# Redesigning a minibinder for a DUF2087 protein

The surface this binder covers is a patch of helices, loops and a little strand, dotted with lysines, arginines and aspartates. It belongs to our target, a DUF2087 domain-containing protein from Tissierellia. Every structure here is computed, and every binding outcome is inferred from those models rather than measured.

Target: MEFNKDKWIKDGMIVNMPKKQKDKYELFVYLASICFDERKYTEKEINEILKKYYADYCYLRRSMVDFRLLKRTDDGSEYFFDKSVLD

Starting 91-residue minibinder: GLKKELLDFIKNSEGKKEEVAKIALKFLNARKEGKEGQYTFMDVMEKINKLFAEEPDAEDALEEFLYNLNEIAHDPSLLEEVRKELKKILQ

Computed backbone of the complex, before any changes:
């Protein structure tokens, strides 16, 4: 899979949010691969990590769950990254 | 806007209108209730793509529908407006 981050990211920030779901997925896979380890996170930890890449970091956080890159508990107390989703 | 385009797609999905509305409503309900970890946008895309698998001419319209639904889900007021309209379609 060839991913060109420079189409969407400049100076470490997402400047152009993809519209097509395939492009979004590829961007979010890239971000998850550089942002997360296989461990539990609080929502605050996720927010602090993601806000370095996009002003609407809540959009990113919800998208990571929606594309199955992060898993969360129903009350939002814990988030998990399972690195196997990158395979 | 996003709401009109989404609803127009559903209403024009002859033979599939109720099923598309059910899929969209289930997704938006999960989002409103904070249960997005149980029913994700990925689940929606899988169901929608399967439902339209025999309709190759629908690909561009499906991409627009999916984009609109996802953006609506990130806007709480539009989410509630669309949920209300989907319930009307299904009654």
């Amino acid at each position: 899979m060839e991913f060109n981050k420079d189409k969407w990211i400049k100076d470490g920030m997402i400047v152009n949010m993809p519209k097509k779901q395939k492009d979004k997925y590829e961007l979010f896979v890239y971000l998850a691969s550089i942002c997360f380890d296989e461990r539990k996170y609080t929502e605050k930890e996720i927010n602090e990590i993601l806000k370095k890449y996009y002003a609407d970091y809540c959009y990113l956080r919800r998208s990571m769950v929606d594309f199955r890159l992060l898993k969360r508990t129903d009350d939002g107390s814990e988030y998990f990254f399972d690195k196997s989703v990158l395979d | 806007g996003l709401k009109k385009e989404l609803l127009d797609f559903i209403k024009n999905s002859e033979g599939k209108k109720e099923e598309v509305a059910k899929i969209a409503l289930k997704f938006l309900n999960a989002r409103k209730e904070g249960k997005e970890g149980q029913y994700t946008f990925m689940d929606v895309m899988e169901k929608i793509n399967k439902l339209f698998a025999e309709e190759p001419d629908a690909e561009d319209a499906l991409e627009e529908f999916l984009y609109n639904l996802n953006e609506i889900a990130h806007d709480p007021s539009l989410l509630e407006e669309v949920r209300k309209e989907l319930k009307k379609i299904l009654q």

All mutations are in the binder. Each design is built on, and compared with, the best so far: the baseline.

## Helix 2 and its surroundings

Q: Arg31 forms a salt bridge with target Asp66, close to the like-charged target Arg62. Glu71 bonds to target Lys24 and Tyr59. Are Arg31Pro and Glu71Arg expected to increase affinity?

A: No; a large decrease is expected, and no reliable complex emerges. Proline may disrupt helix 2, while Arg71 could repel target Lys24.

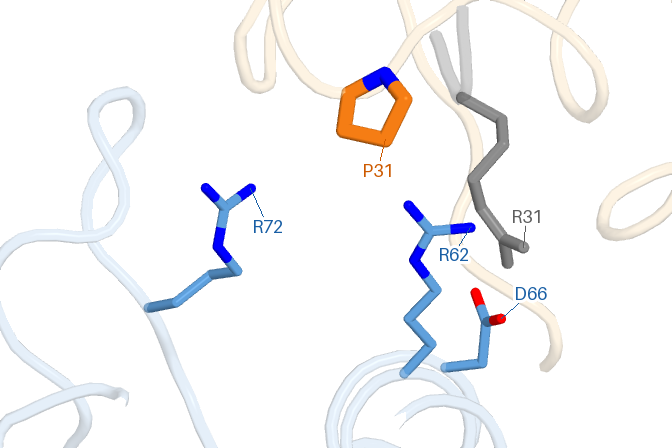
Arg31Pro laid onto the earlier pose, with the old side chain gray, the new one orange, and target Arg62, Asp66 and Arg72 blue. Each close-up shows one of several predicted models, with close polar atoms joined by dashes; the description keeps to bonds found in a majority of the models.

Q: Gln38 hydrogen-bonds to target Asp74, and Arg31 pairs with target Asp66. With Arg31Asn and Gln38Glu, is binding tightened or loosened?

A: Greatly loosened, by the look of the prediction, which cannot place the binder confidently. Asparagine cannot form the salt bridge, and Glu38 would face another acid.

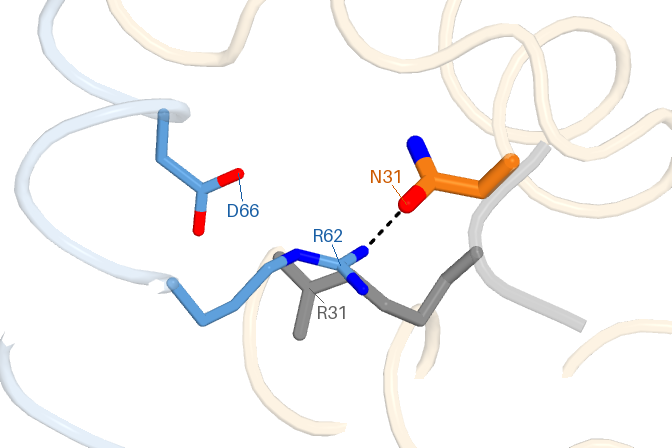
Arg31Asn with target Arg62 and Asp66.

Q: Phe27 grazes target Asp66, and Leu66 grazes target Gln21. How do Phe27Tyr and Leu66Tyr change affinity?

A: They probably raise it, according to the model, and this becomes the baseline. Tyr27 rests against target Asp66 and hydrogen-bonds to it, while Tyr66 lies against target Gln21. Both plausibly turn near misses into useful contacts, although some packing elsewhere is lost.

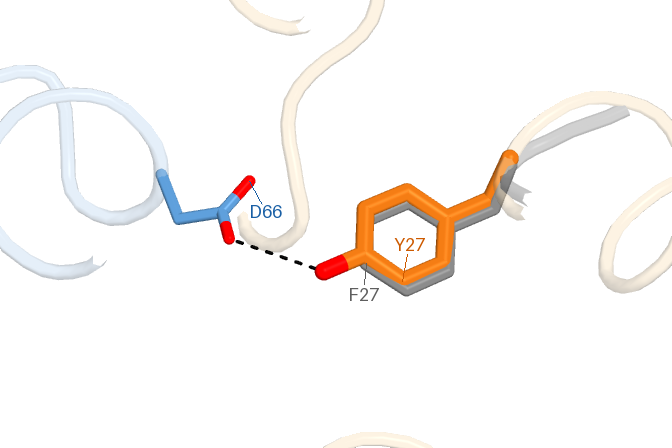
Phe27Tyr with target Asp66.

Q: Tyr27 bonds to target Asp66. Phe41 touches target Gln21 and Asp66, making backbone hydrogen bonds with the latter. Is the Tyr27Phe, Phe41Tyr variant predicted to strengthen or weaken binding?

A: Predicted to weaken it sharply, with no dependable binding mode. One hydroxyl loses its job, and the added one may not fit.

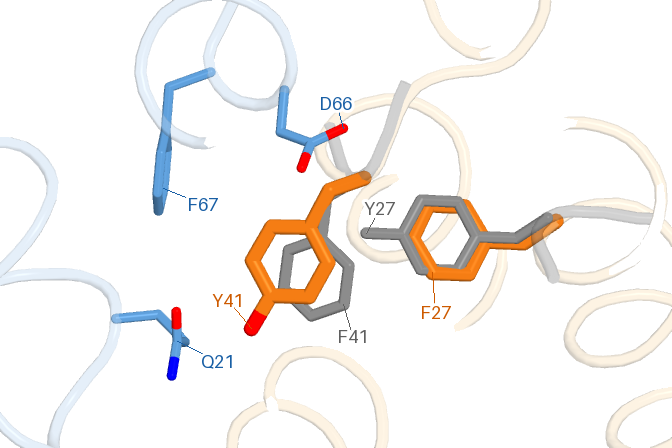
Phe41Tyr and Tyr27Phe with target Gln21, Asp66 and Phe67.

## Along helices 3 and 4

Q: Asp43 forms a salt bridge with target Arg68, as Arg31 does with target Asp66. Are Arg31Gln and Asp43Trp expected to increase affinity?

A: No; a steep drop is expected, and the binder's placement becomes uncertain. Removing two charge pairs at once is a likely cause.

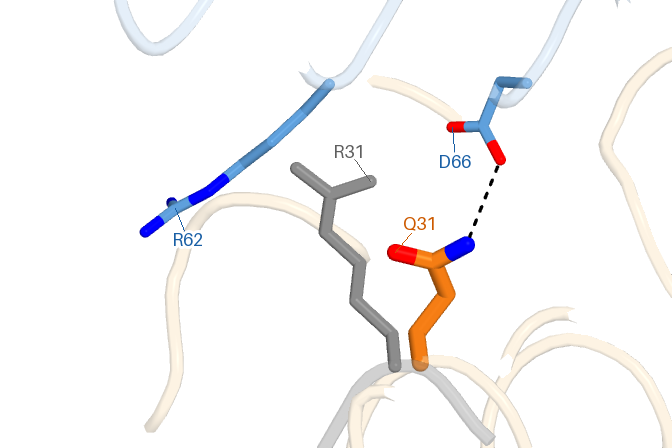
Arg31Gln with target Arg62 and Asp66.

Q: Asn70 hydrogen-bonds to target Tyr59, and Asp43 pairs with target Arg68. With Asp43Trp and Asn70Asp, is binding tightened or loosened?

A: Much loosened in the prediction, again without a trustworthy complex. Suspicion falls on the bulky, uncharged Trp43 shared with the previous design, though it is never tested alone.

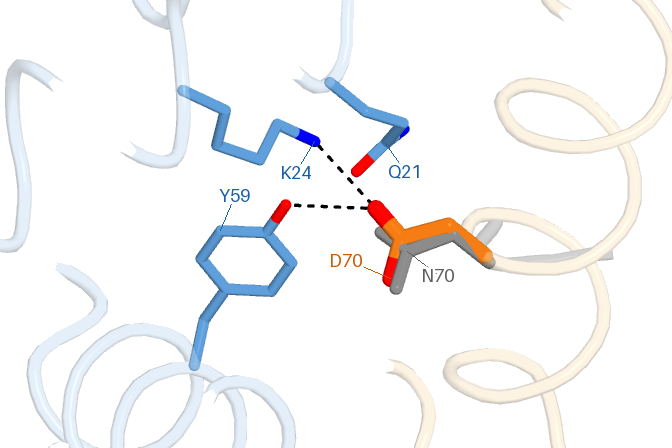
Asn70Asp with target Gln21, Lys24 and Tyr59.

Q: Tyr27 bonds to target Asp66, while Ile48 has no lasting target contact. How do Tyr27Phe and Ile48Val change affinity?

A: They probably lower it, the model says. Phe27 only brushes target Asp66, Phe41 loses a backbone bond to that residue, and Val48 stays clear. The missing hydroxyl is the simplest explanation, though valine could alter the binder's own packing.

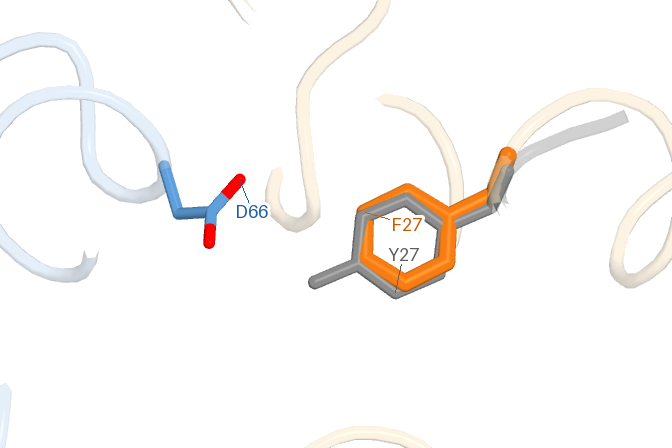
Tyr27Phe with target Asp66.

Q: Glu63 touches target Lys20 and bonds to the backbone of target Gln21. Glu71 now only skims target Lys24 and Tyr59. Is the Glu63Phe, Glu71Gln variant predicted to strengthen or weaken binding?

A: Predicted to weaken it greatly; no convincing arrangement appears. Phenylalanine cannot replace that hydrogen bond, and both mutations remove negative charge beside target lysines.

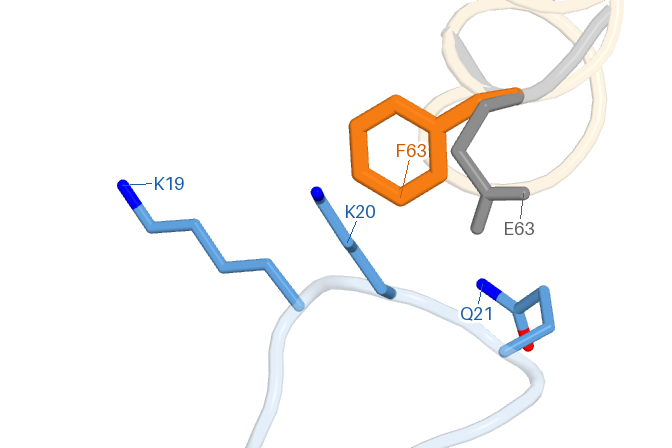
Glu63Phe laid onto the earlier pose, with target Lys19, Lys20 and Gln21.

Q: Phe41 contacts target Gln21 and Asp66, and Asn70 bonds to target Tyr59. Are Phe41Leu and Asn70Ala expected to increase affinity?

A: Yes, an increase is expected, and both join the baseline. Leu41 keeps its packing and one backbone bond with target Asp66, Ala70 makes no lasting contact, and Glu71 settles against target Tyr59. With more contacts lost than gained, they don't explain the result, though alanine does suit a helix.

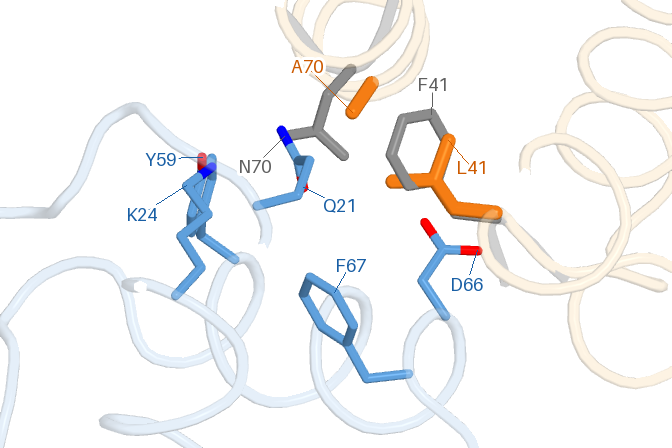
Phe41Leu and Asn70Ala with target Gln21, Lys24, Tyr59, Asp66 and Phe67.

## The loop beside target Arg72

Q: Gly34 bonds through its backbone to target Arg72, while Glu64 has no regular target partner. With Gly34Arg and Glu64Trp, is binding tightened or loosened?

A: Seemingly neither in the prediction, so the baseline stays. Arg34 keeps the backbone bond and gains a salt bridge with target Glu43, but approaches target Arg61 and Arg72. Attraction and repulsion may cancel. Trp64 finds no partner.

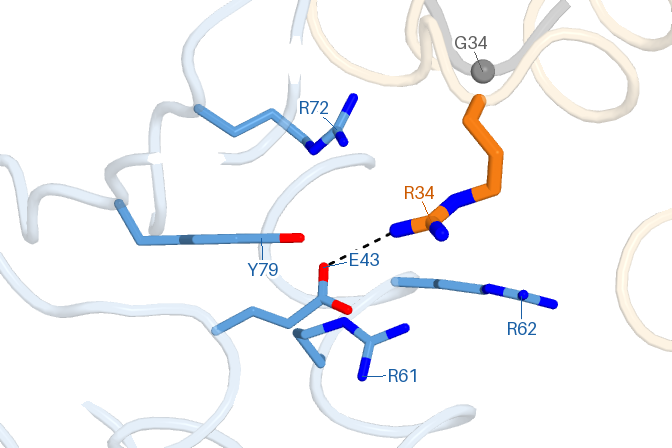
Gly34Arg with target Glu43, Arg61, Arg62 and Arg72.

Q: Leu2 has no stable target contact, and Gly34 has its backbone bond to target Arg72. How do Leu2Asn and Gly34Asn change affinity?

A: They probably raise it, by the computation, and both are kept. Asn34 preserves the bond, Asn2 stays clear, and His74 gains a hydrogen bond to target Asp56, while Glu71 loses its packing on target Tyr59. Neither mutation adds a contact itself, so any benefit may be indirect.

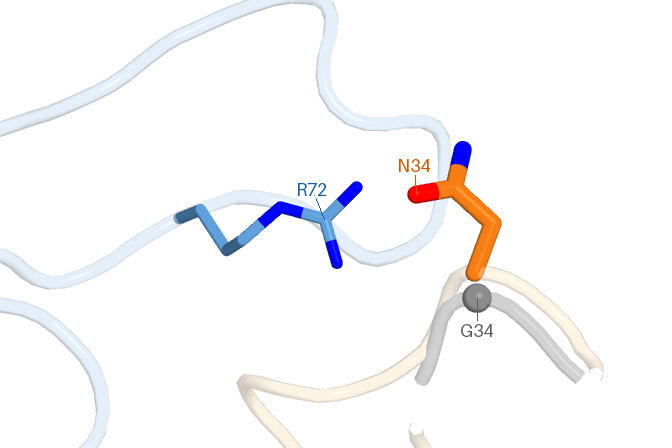
Gly34Asn with target Arg72.

## Around target Arg62, Asp66 and Arg68

Q: Arg31 pairs with target Asp66 and now leans on target Arg62. Glu46 pairs with target Arg68. Is the Arg31Gln, Glu46Asp variant predicted to strengthen or weaken binding?

A: Predicted to weaken it considerably. Gln31 hydrogen-bonds to target Arg62 but gives up target Asp66. Since Asp46 keeps its salt bridge, position 31 is the likelier cause.

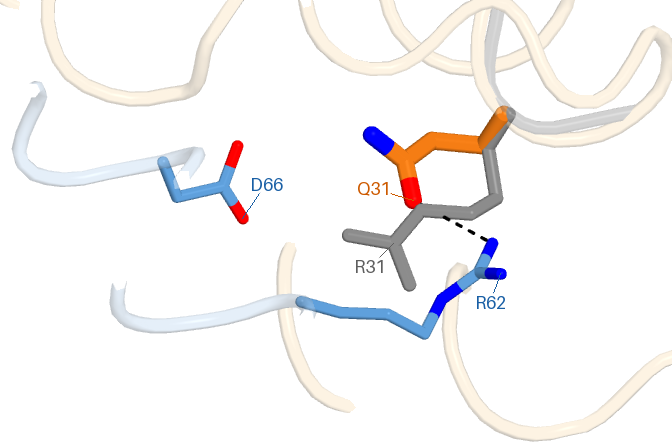
Arg31Gln with target Arg62 and Asp66.

Q: Gly37 just reaches target Val65 and Arg72, and Met45 rests on target Gln21. Are Gly37Val and Met45Ile expected to increase affinity?

A: No; a large decrease is expected, with no well-defined complex. The loop may need glycine's flexibility, or branched isoleucine may fit poorly in methionine's place.

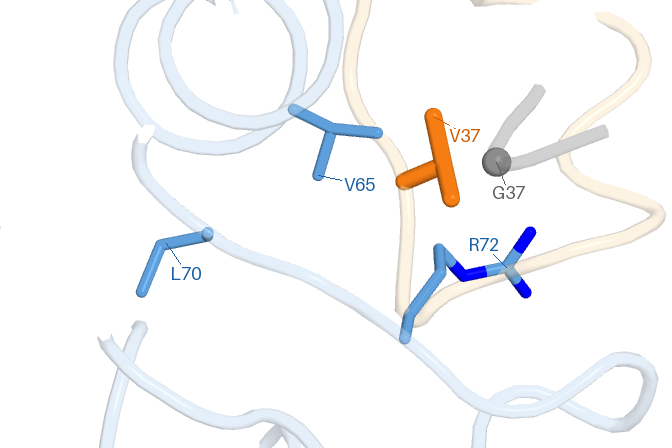
Gly37Val laid onto the earlier pose, with target Val65, Leu70 and Arg72.

Q: Tyr27 bonds to target Asp66. His74 bonds to target Asp56 and lies against target Tyr59. With Tyr27His and His74Gln, is binding tightened or loosened?

A: Loosened, by the look of the model. His27 hardly reaches target Asp66, Arg31 loses its salt bridge there, and Gln74 keeps only the packing. Both replacements are polar, but apparently lack the right reach or geometry.

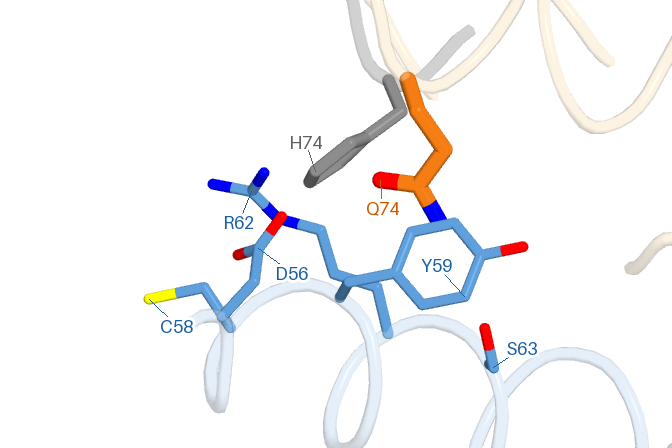
His74Gln with target Asp56, Tyr59 and Arg62.

Q: Arg31 contacts target Arg62 and Asp66, and Leu41 sits against the latter. How do Arg31Tyr and Leu41Ile change affinity?

A: They probably lower it, as modelled. Tyr31 touches and hydrogen-bonds to both of those target residues, and Ile41 additionally reaches target Phe67. These gains may not repay the lost salt bridge and the loss of His74's bond to target Asp56.

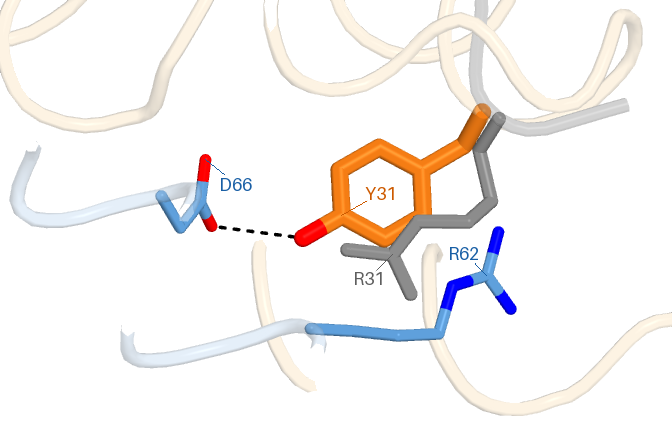
Arg31Tyr with target Arg62 and Asp66.

Q: Arg31 and Glu46 pair with target Asp66 and Arg68, respectively. Is the Arg31Lys, Glu46Ala variant predicted to strengthen or weaken binding?

A: Predicted to weaken it. Lys31 keeps the salt bridge but leaves target Arg62, Ala46 loses its partner, and His74 again lets go of target Asp56. Either the missing acid or the loss of arginine's broad, flat tip could be responsible.

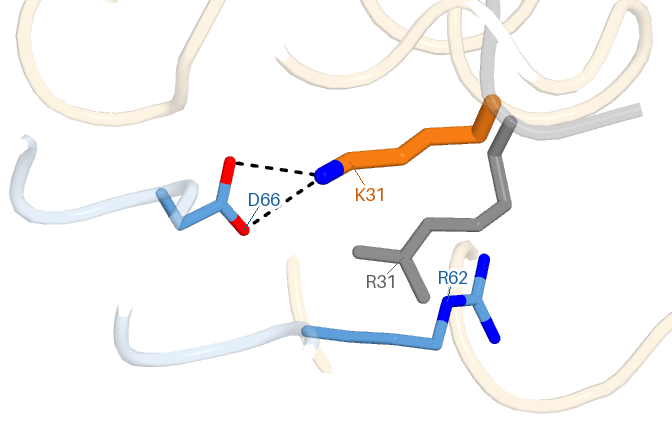
Arg31Lys with target Arg62 and Asp66.

Q: Leu41 contacts target Asp66, and His74 contacts target Asp56 and Tyr59. Are Leu41Ile and His74Arg expected to increase affinity?

A: No; a decrease is expected. Ile41 adds a backbone bond with target Asp66 and reaches target Phe67, while Arg74 forms a salt bridge with target Asp56. However, Asn34 and Glu36 lose contacts with target Arg72, and Arg31 slips off target Arg62, suggesting an unhelpful shift of the binder.

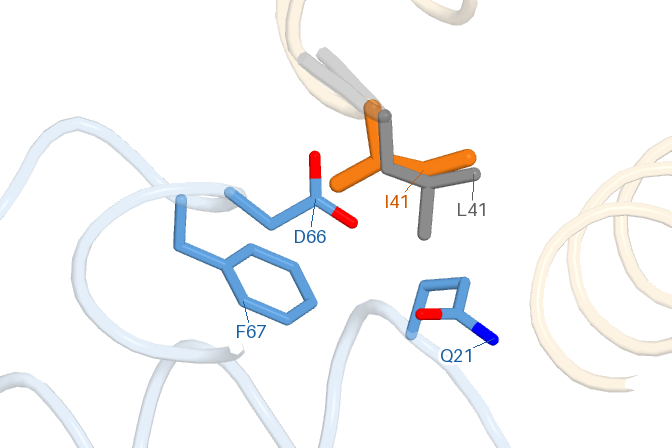
Leu41Ile with target Gln21, Asp66 and Phe67.

## The whole interface

The best design carries Leu2Asn, Phe27Tyr, Gly34Asn, Phe41Leu, Leu66Tyr and Asn70Ala. It is predicted to bind far better than the start, with a confidently modelled interface.

Final sequence: GNKKELLDFIKNSEGKKEEVAKIALKYLNARKENKEGQYTLMDVMEKINKLFAEEPDAEDALEEFYYNLAEIAHDPSLLEEVRKELKKILQ

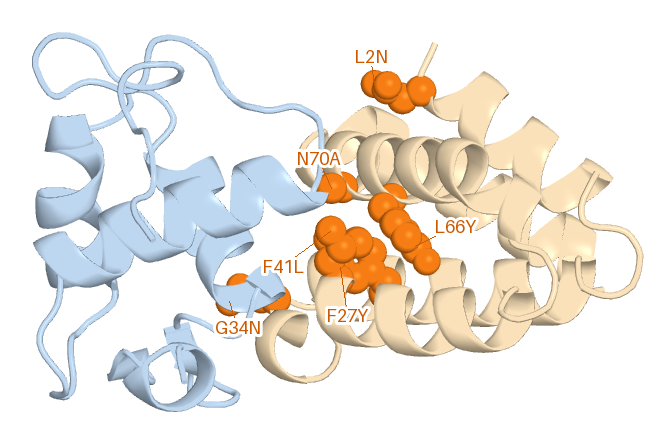
The final complex, with the target pale blue, the binder pale orange, and side chains that differ from the start as orange spheres.

Mutations come in pairs, so individual preferences remain inferences. The predictions favor surrounding target Asp66 with a tyrosine hydroxyl at binder position 27, an arginine at 31, and backbone bonds from 41 and 42, with leucine at 41.

Around that center, they favor acids facing the target's basic residues: binder Asp43 and Glu46 at Arg68, Glu36 at Arg72, and Glu63 and Glu71 along the stretch from Lys20 to Lys24. Binder Met45 and Tyr66 cover target Gln21, neutral Gln38 meets target Asp74, and His74 links target Asp56 and Tyr59. Binder position 34 can be asparagine, and 70 can be a simple alanine.

They argue against replacing binder Arg31 or Tyr27, swapping those acids for hydrophobic or basic residues, and putting branched valine or isoleucine at 37, 41 or 45. Extra contacts at one spot do not guarantee better predicted binding when others slip away.